Mutations in a minibinder against a Suppressor of fused-like domain-containing protein

The target was a Suppressor of fused-like domain-containing protein from Archangiaceae.

Target sequence: MLPSKEDLIATVRKYYNSSNAFMFTTEPSPETKRHDDIWKQWIAHMEPWYAFRDELRSALPDYTIGETYPSMDGGPRCMVYLPKESWFPQSNWDVVGCVSLLAPVYFVYGVEWDYIDGRRQNFRASFEQPPPNMAWPDQVVAMTIEKMFGFSAFPRELAETPVPLYAGLLEPSETTLFHTLFTSDPSNIP

Starting binder sequence: MTKEKRLAYLKEQAKRNGPIPGEVPPELGMPSQRAKEDVRFLIEEGFDPKDFYSAEALEIILKAME

Predicted complex (target, then binder):
């Protein structure tokens, strides 16, 4: 069952400080300690994540599957990288699946980038629909998360809900529910 | 973001046992885009990146920073 907006806000308040940026305190707040503890527990029991990653590779054999799990984010992410033979000078799309450690929700979004002078650059997150050539990987990520974790899709319309908390490098005035549940730096992938 | 905030963030990341392994995906050996920018920032500000990253992570990041 999908948690309500209010339940999600109450949940993220347990893991992020509203008064002080965590990197400037001499002693971590209770919220910061809880967040660190969640990550330490997850790192200690990664077998389900590795099974999920392997399932994605099996389902998407023509793609490269990556992962990133910075300990200051709300959860790990997997990526389906655009095959190199499909690269364009502009507006390439990698599918990114976010799995929250804080609530039983996930979100699938995209990172767009340009390929100029032999380099990927201008990385930018997009919550819009994937282009046709990445629609299937987008669906496979969502279906596989639901199958293997039993998590609910986080509603796109809630993603930009303001939550005045210190998430990553964000100020409370910049922070949204998406940033707290999943990642404060959505364009930052390998 | 100020230089002080960026540096404080990187020090906190290092305290949490450096980057979690997924900052550099094992199959790709490629660092995140921010990891490359942050190592460059540390060097430019006169810090030793070896104080902020594991040897394994730093080797991969430096190789990618050409």
């Amino acid at each position: 069952m999908l948690p309500s907006k209010e339940d999600l806000i109450a949940t993220v308040r347990k893991y992020y400080n509203s008064s002080n940026a965590f990197m400037f305190t001499t002693e971590p707040s209770p919220e910061t300690k809880r967040h660190d503890d969640i990550w330490k527990q997850w790192i200690a029991h990664m077998e389900p994540w590795y099974a999920f990653r392997d399932e994605l590779r099996s389902a998407l054999p023509d793609y490269t599957i990556g992962e990133t799990y910075p300990s200051m984010d709300g959860g790990p992410r997997c990526m389906v990288y655009l095959p190199k033979e499909s690269w364009f000078p502009q507006s390439n799309w990698d599918v990114v699946g976010c799995v929250s450690l804080l609530a039983p929700v996930y979100f699938v979004y995209g990172v767009e980038w340009d390929y100029i002078d032999g380099r990927r650059q201008n990385f930018r997150a997009s919550f819009e629909q994937p282009p046709p050539n990445m629609a299937w990987p987008d669906q496979v990520v969502a279906m596989t998360i639901e199958k293997m974790f039993g998590f609910s899709a986080f509603p796109r319309e809630l993603a930009e809900t303001p939550v005045p908390l210190y998430a990553g490098l964000l100020e409370p005035s910049e922070t949204t529910l998406f940033h707290t549940l999943f990642t404060s730096d959505p364009s930052n992938i390998p | 973001m100020t230089k002080e905030k960026r540096l404080a963030y990187l020090k906190e990341q290092a305290k949490r046992n450096g980057p979690i392994p997924g900052e550099v995906p094992p199959e790709l050996g490629m660092p995140s885009q921010r990891a490359k920018e942050d190592v460059r920032f540390l060097i430019e500000e006169g810090f030793d990146p070896k104080d902020f990253y594991s040897a394994e992570a730093l080797e991969i990041i430096l190789k990618a920073m050409e």

The structures and binding effects described here, however plausible, were predicted and not measured.

The first candidate carried K5L in the binder's first helix. K5 lay against target M23, F24 and L169, hydrogen-bonded to the L169 backbone and formed a salt bridge with target E171. Prediction placed K5L far below the starting design, which remained the template for further mutation. No reliable bound arrangement emerged. Leucine can supply neither the charge nor the hydrogen bond, which suggested that these polar links helped anchor the helix.

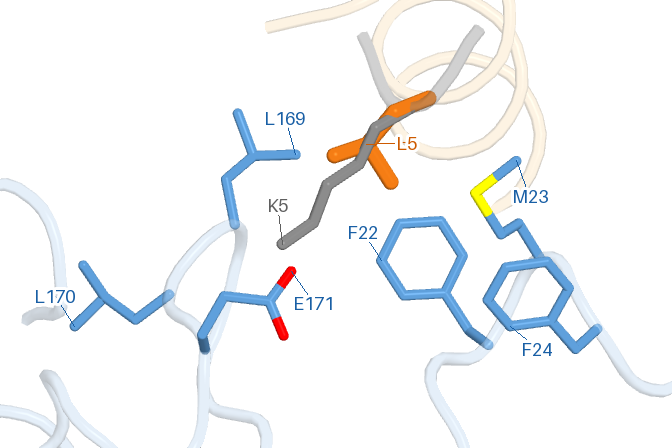
K5L, with the old side chain in gray, the new one in orange and target residues, including M23, F24, L169 and E171, in blue. Throughout, dashed lines are the polar contacts of just the one model drawn; the text follows the consensus of the predictions, so the two can differ.

R34Y, in the second helix, replaced an arginine that formed a salt bridge with target D185 and hydrogen-bonded through its backbone to target N188. Grafting it onto the template greatly loosened the predicted grip on the target. The binder could not be placed with confidence. Loss of the positive charge, the bulk of a rigid ring, or both may have been responsible.

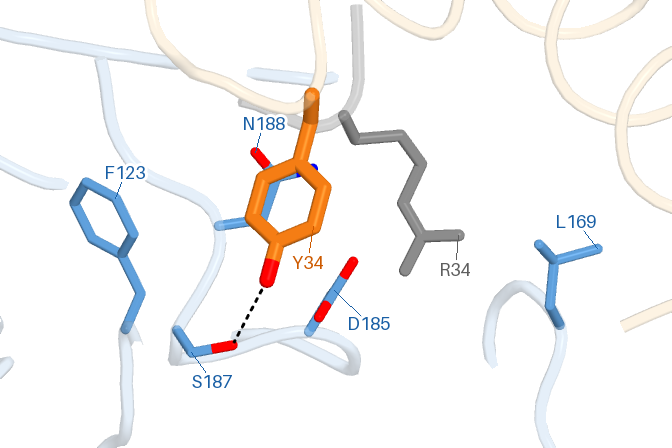
R34Y with target F123, D185 and N188.

P26L altered the loop between the first two helices, at a proline with no lasting target contact. With this mutation, predicted affinity increased, and the candidate became the template. L26 had no lasting contact either, so the contacts did not explain the gain. Removing the proline ring may have let the loop backbone settle more favorably.

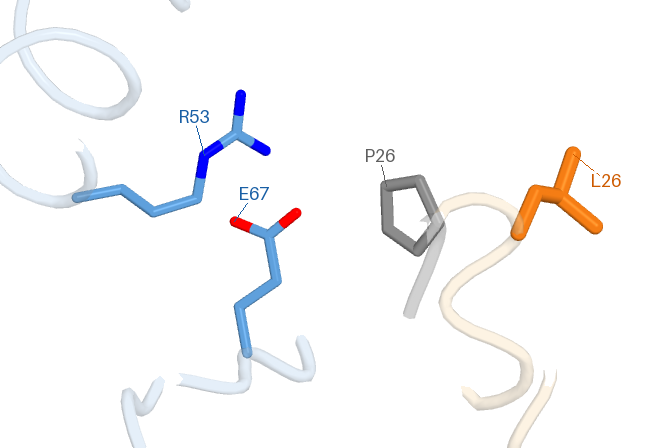
P26L with target R53 and E67.

M1V shortened the binder's first residue, which rested on target L169. The variant was about equal to the template in predicted binding and was not retained. V1 still reached L169, and binder R16 gained a hydrogen bond to target H35. A smaller hydrophobic side chain apparently sufficed at this terminus.

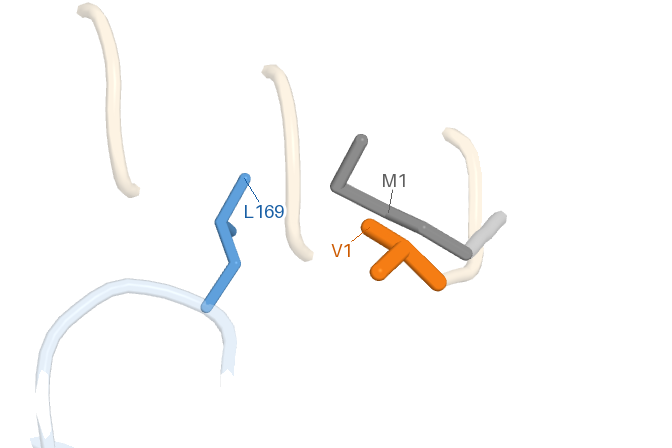
M1V with target L169.

P25D replaced a loop proline that sat against target P190. This variant was a keeper, predicted to bind far better, and the template now carried P25D/P26L. D25 exchanged the P190 contact for a hydrogen bond to the backbone of target E67. In addition, binder L28 met target T64, and binder S32 settled against target N188 and I189. A short carboxylate is well suited to accepting a bond from a backbone amide, and this link probably helped seat the loop.

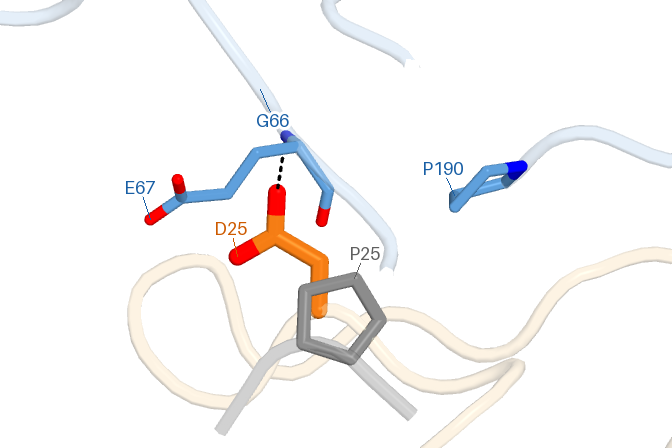
P25D with target G66, E67 and P190.

L28V trimmed a loop leucine that touched target T64 and Y81. When the binder took on this mutation, its modelled engagement was preserved, and the template stayed as it was. V28 kept both contacts, while binder D25 gained one with target G66. The patch did not seem to need the full length of leucine.

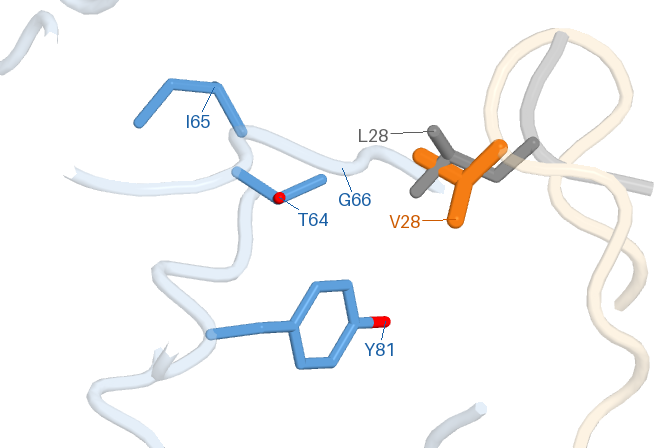
L28V with target T64, G66 and Y81.

E12N changed a first-helix glutamate that lay against target F22 and M72. The calculation ranked it below the template. N12 touched only M72; binder Q13 lost its contact with that residue, and binder S32 left target N188 and I189. New links from binder R16 to target D36 and from the binder G22 backbone to target T68 did not compensate. Asparagine was probably too short to reach F22, although the lost charge could also have mattered.

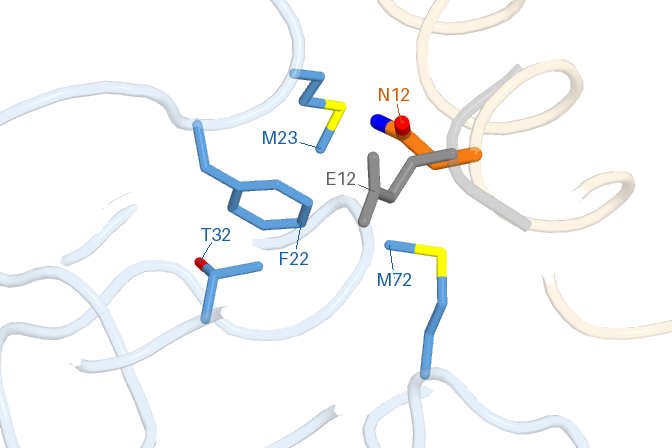
E12N with target F22 and M72.

E23D shortened a loop glutamate that formed a salt bridge with target R77. Introducing it left the predicted grip essentially unchanged, and E23 was retained. D23 gave up the bridge and lay against target P70, while binder R16 gained contact with target D36. Either the bridge contributed little or the new contacts offset its loss.

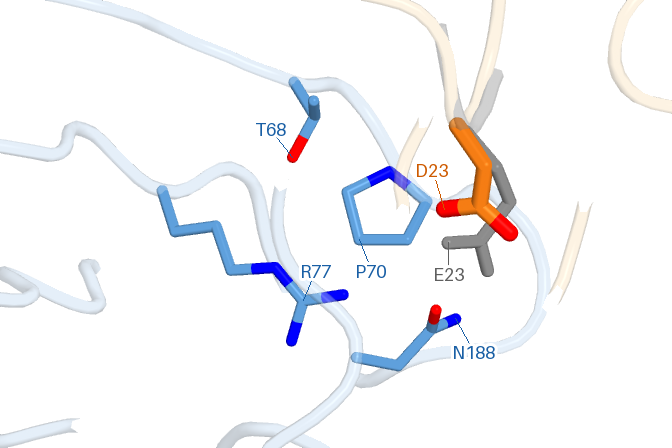
E23D with target P70 and R77.

E27H replaced a loop glutamate that paired with target R57 but also lay near the like charge of target E67. Computed affinity stayed put, and so did the template. H27 only grazed R57. Removing the negative charge plausibly removed an attraction and a repulsion together, with little net effect.

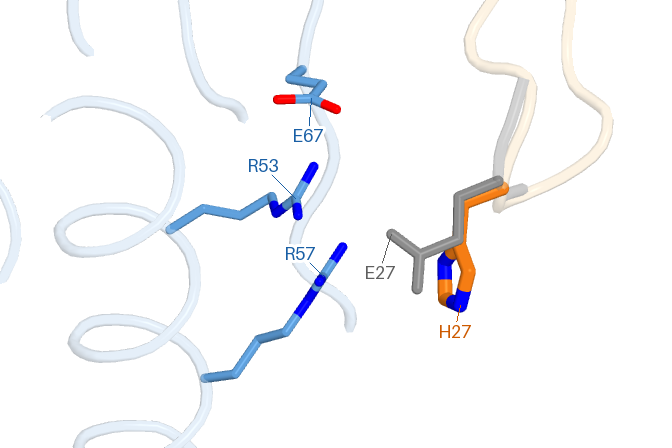
E27H with target R53, R57 and E67.

S32V altered the serine just before the second helix, which nestled against target N188 and I189. The variant was predicted to be a far weaker binder than the template. It yielded no dependable model of the complex. Valine is branched and lacks the hydroxyl, so it may have crowded a site suited to a small polar residue.

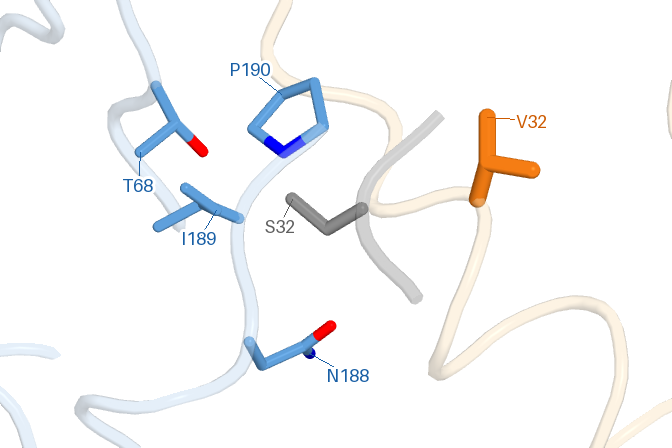
S32V with target N188, I189 and P190.

P21G removed a loop proline that leaned on target Y69. The prediction was no real gain and no real loss, and the mutation was set aside. G21 made no persistent target contact. Neither the proline's contact with the tyrosine nor its stiffening of the backbone appeared essential.

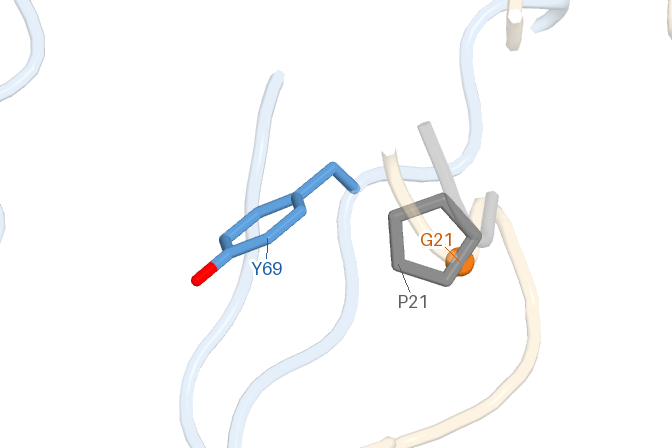
P21G with target Y69.

I20R put a long, charged side chain in place of a loop isoleucine that touched target I43. Engagement was expected to be preserved, and the template kept I20. R20 still met I43, probably through its aliphatic stem. Binder R16 gained a salt bridge with target D36 and binder N17 a hydrogen bond to the target S71 backbone, whereas binder S32 lost contact with target N188 and I189. These shifts may have balanced out.

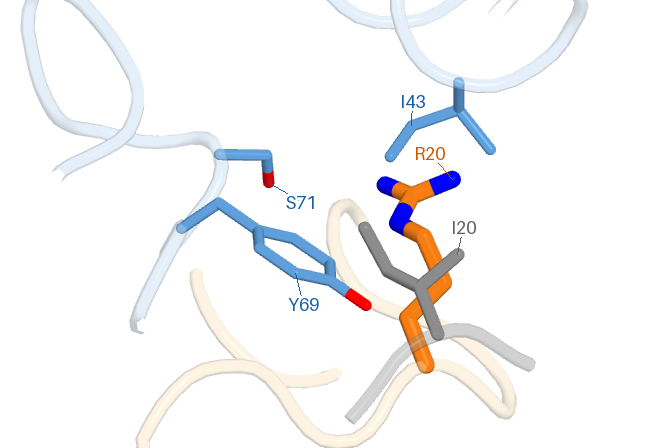
I20R with target I43, Y69 and S71.

R34K returned to the second-helix arginine, which both lay against target D185 and formed a salt bridge with it. Prediction placed the candidate level with the template, which kept R34. K34 retained the backbone hydrogen bond to target N188 but not the D185 interactions, and the contacts of binder S32 were lost. The bridge itself therefore seemed dispensable. Taken with R34Y, this suggested that a flexible, positively charged side chain mattered more than the specific pairing.

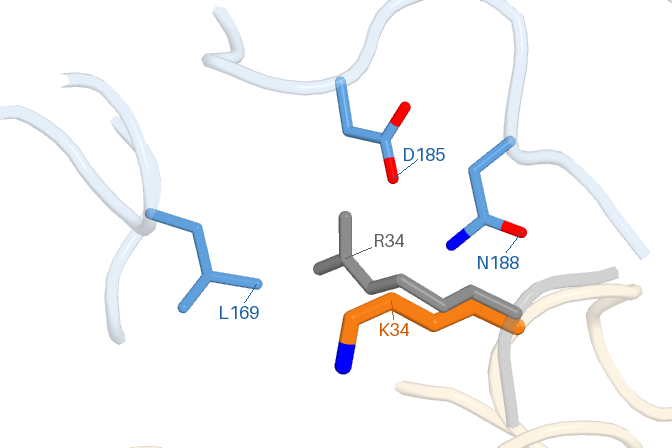
R34K with target D185 and N188.

M30P replaced a loop methionine that spanned target Y81 and P190. Placing it on the template sharply loosened the modelled grip. P30 reached only P190, and binder S32 lost target N188, although the binder G22 backbone gained a hydrogen bond to target T68. Lost hydrophobic contact with Y81 and the backbone restriction imposed by proline were both plausible causes, and this candidate could not separate them.

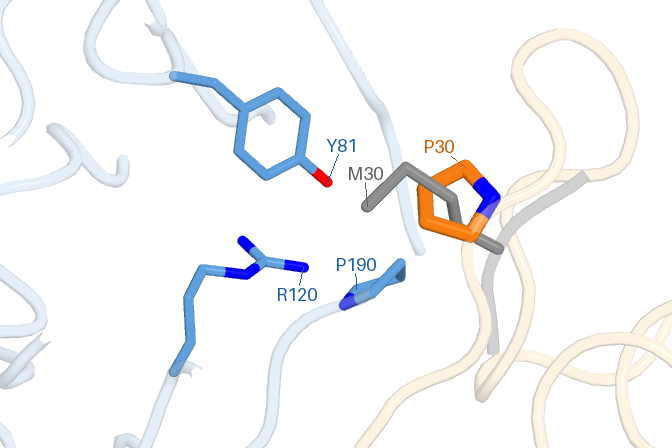
M30P with target Y81, R120 and P190.

D25M exchanged the loop aspartate that hydrogen-bonded to the target E67 backbone for a longer, nonpolar residue. Predicted affinity decreased, and D25 was kept. M25 lay across target G66, E67, Y81 and P190 but lacked the hydrogen bond. Binder Q13 and S32 lost their contacts, while the binder G22 backbone bonded to target T68. Since both proline and methionine ranked below aspartate, a well-placed polar bond seemed more valuable here than broad nonpolar contact.

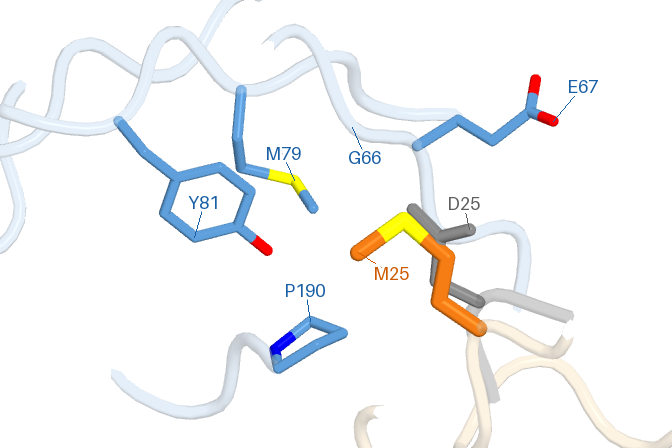
D25M with target G66, E67, Y81 and P190.

S32E introduced an acidic residue at the loop serine lying against target N188 and I189. The variant was computed to be a much weaker binder than the template. Its position on the target was too uncertain to assign contacts. Valine and glutamate differ in chemistry but are both larger than serine, which pointed to limited room. Lost serine contacts alone were an unlikely cause, because I20R and R34K had shed them without a predicted penalty.

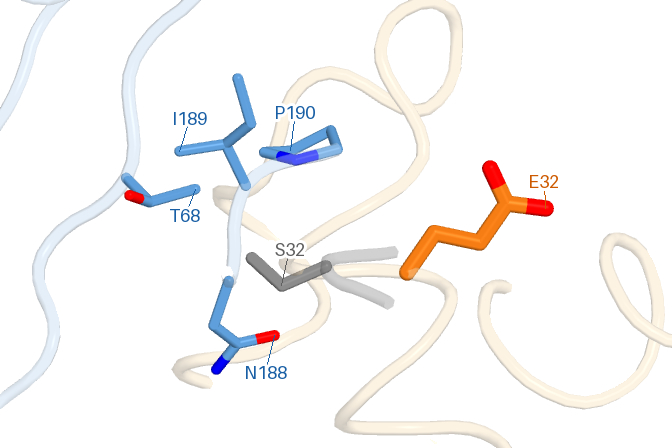
S32E, laid onto the template's pose, with target N188, I189 and P190.

L28I moved the branch point of the loop leucine that contacted target T64 and Y81. The modelled result was neither gain nor loss, and L28 stayed. I28 touched only Y81, and binder E23 gained contact with target P70. As with valine, the site appeared to tolerate differently shaped aliphatic side chains.

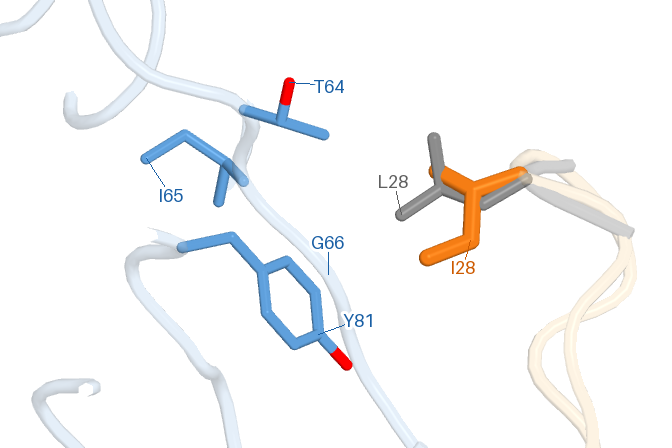
L28I with target T64 and Y81.

The best design overall was the P25D/P26L template. It was predicted to bind far better than the starting design, and its interface was modelled with confidence.

Final binder sequence: MTKEKRLAYLKEQAKRNGPIPGEVDLELGMPSQRAKEDVRFLIEEGFDPKDFYSAEALEIILKAME

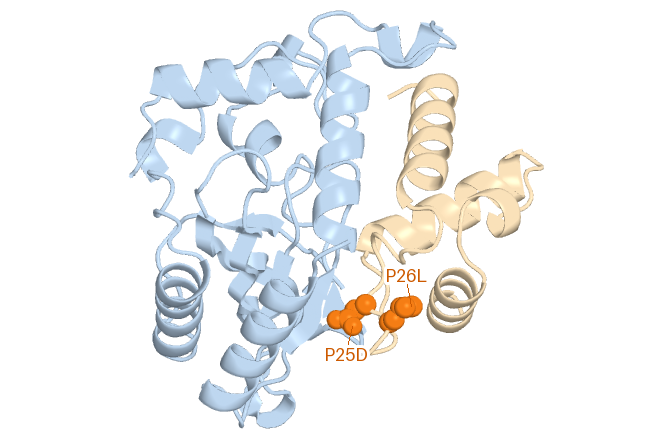
The whole final complex, with the target in pale blue, the binder in pale orange and the P25D/P26L side chains as orange spheres.

Overall, the predictions favored a binder held at three regions of the target. In the first helix, they favored lysine at position 5, bonding to target E171 and the L169 backbone, and glutamate at 12, long enough to reach target F22 and M72. In the central loop, they favored aspartate at 25 to bond with the target E67 backbone, leucine over proline at 26, and a flexible hydrophobic residue such as methionine at 30 against target Y81 and P190. Around the start of the second helix, they favored a small serine at 32 beside target N188 and I189, and arginine or lysine at 34.

Binder positions 1, 20, 21, 23, 27 and 28 tolerated the substitutions tried but gained nothing from them. Other contacts, including those of binder Y9, R16 and Q33, were not tested by mutation. The changes to avoid, by these predictions, were nonpolar replacements for the polar anchors at 5 and 25, a shorter neutral residue at 12, proline at 25, 26 or 30, larger side chains at 32, and an aromatic ring such as tyrosine at 34.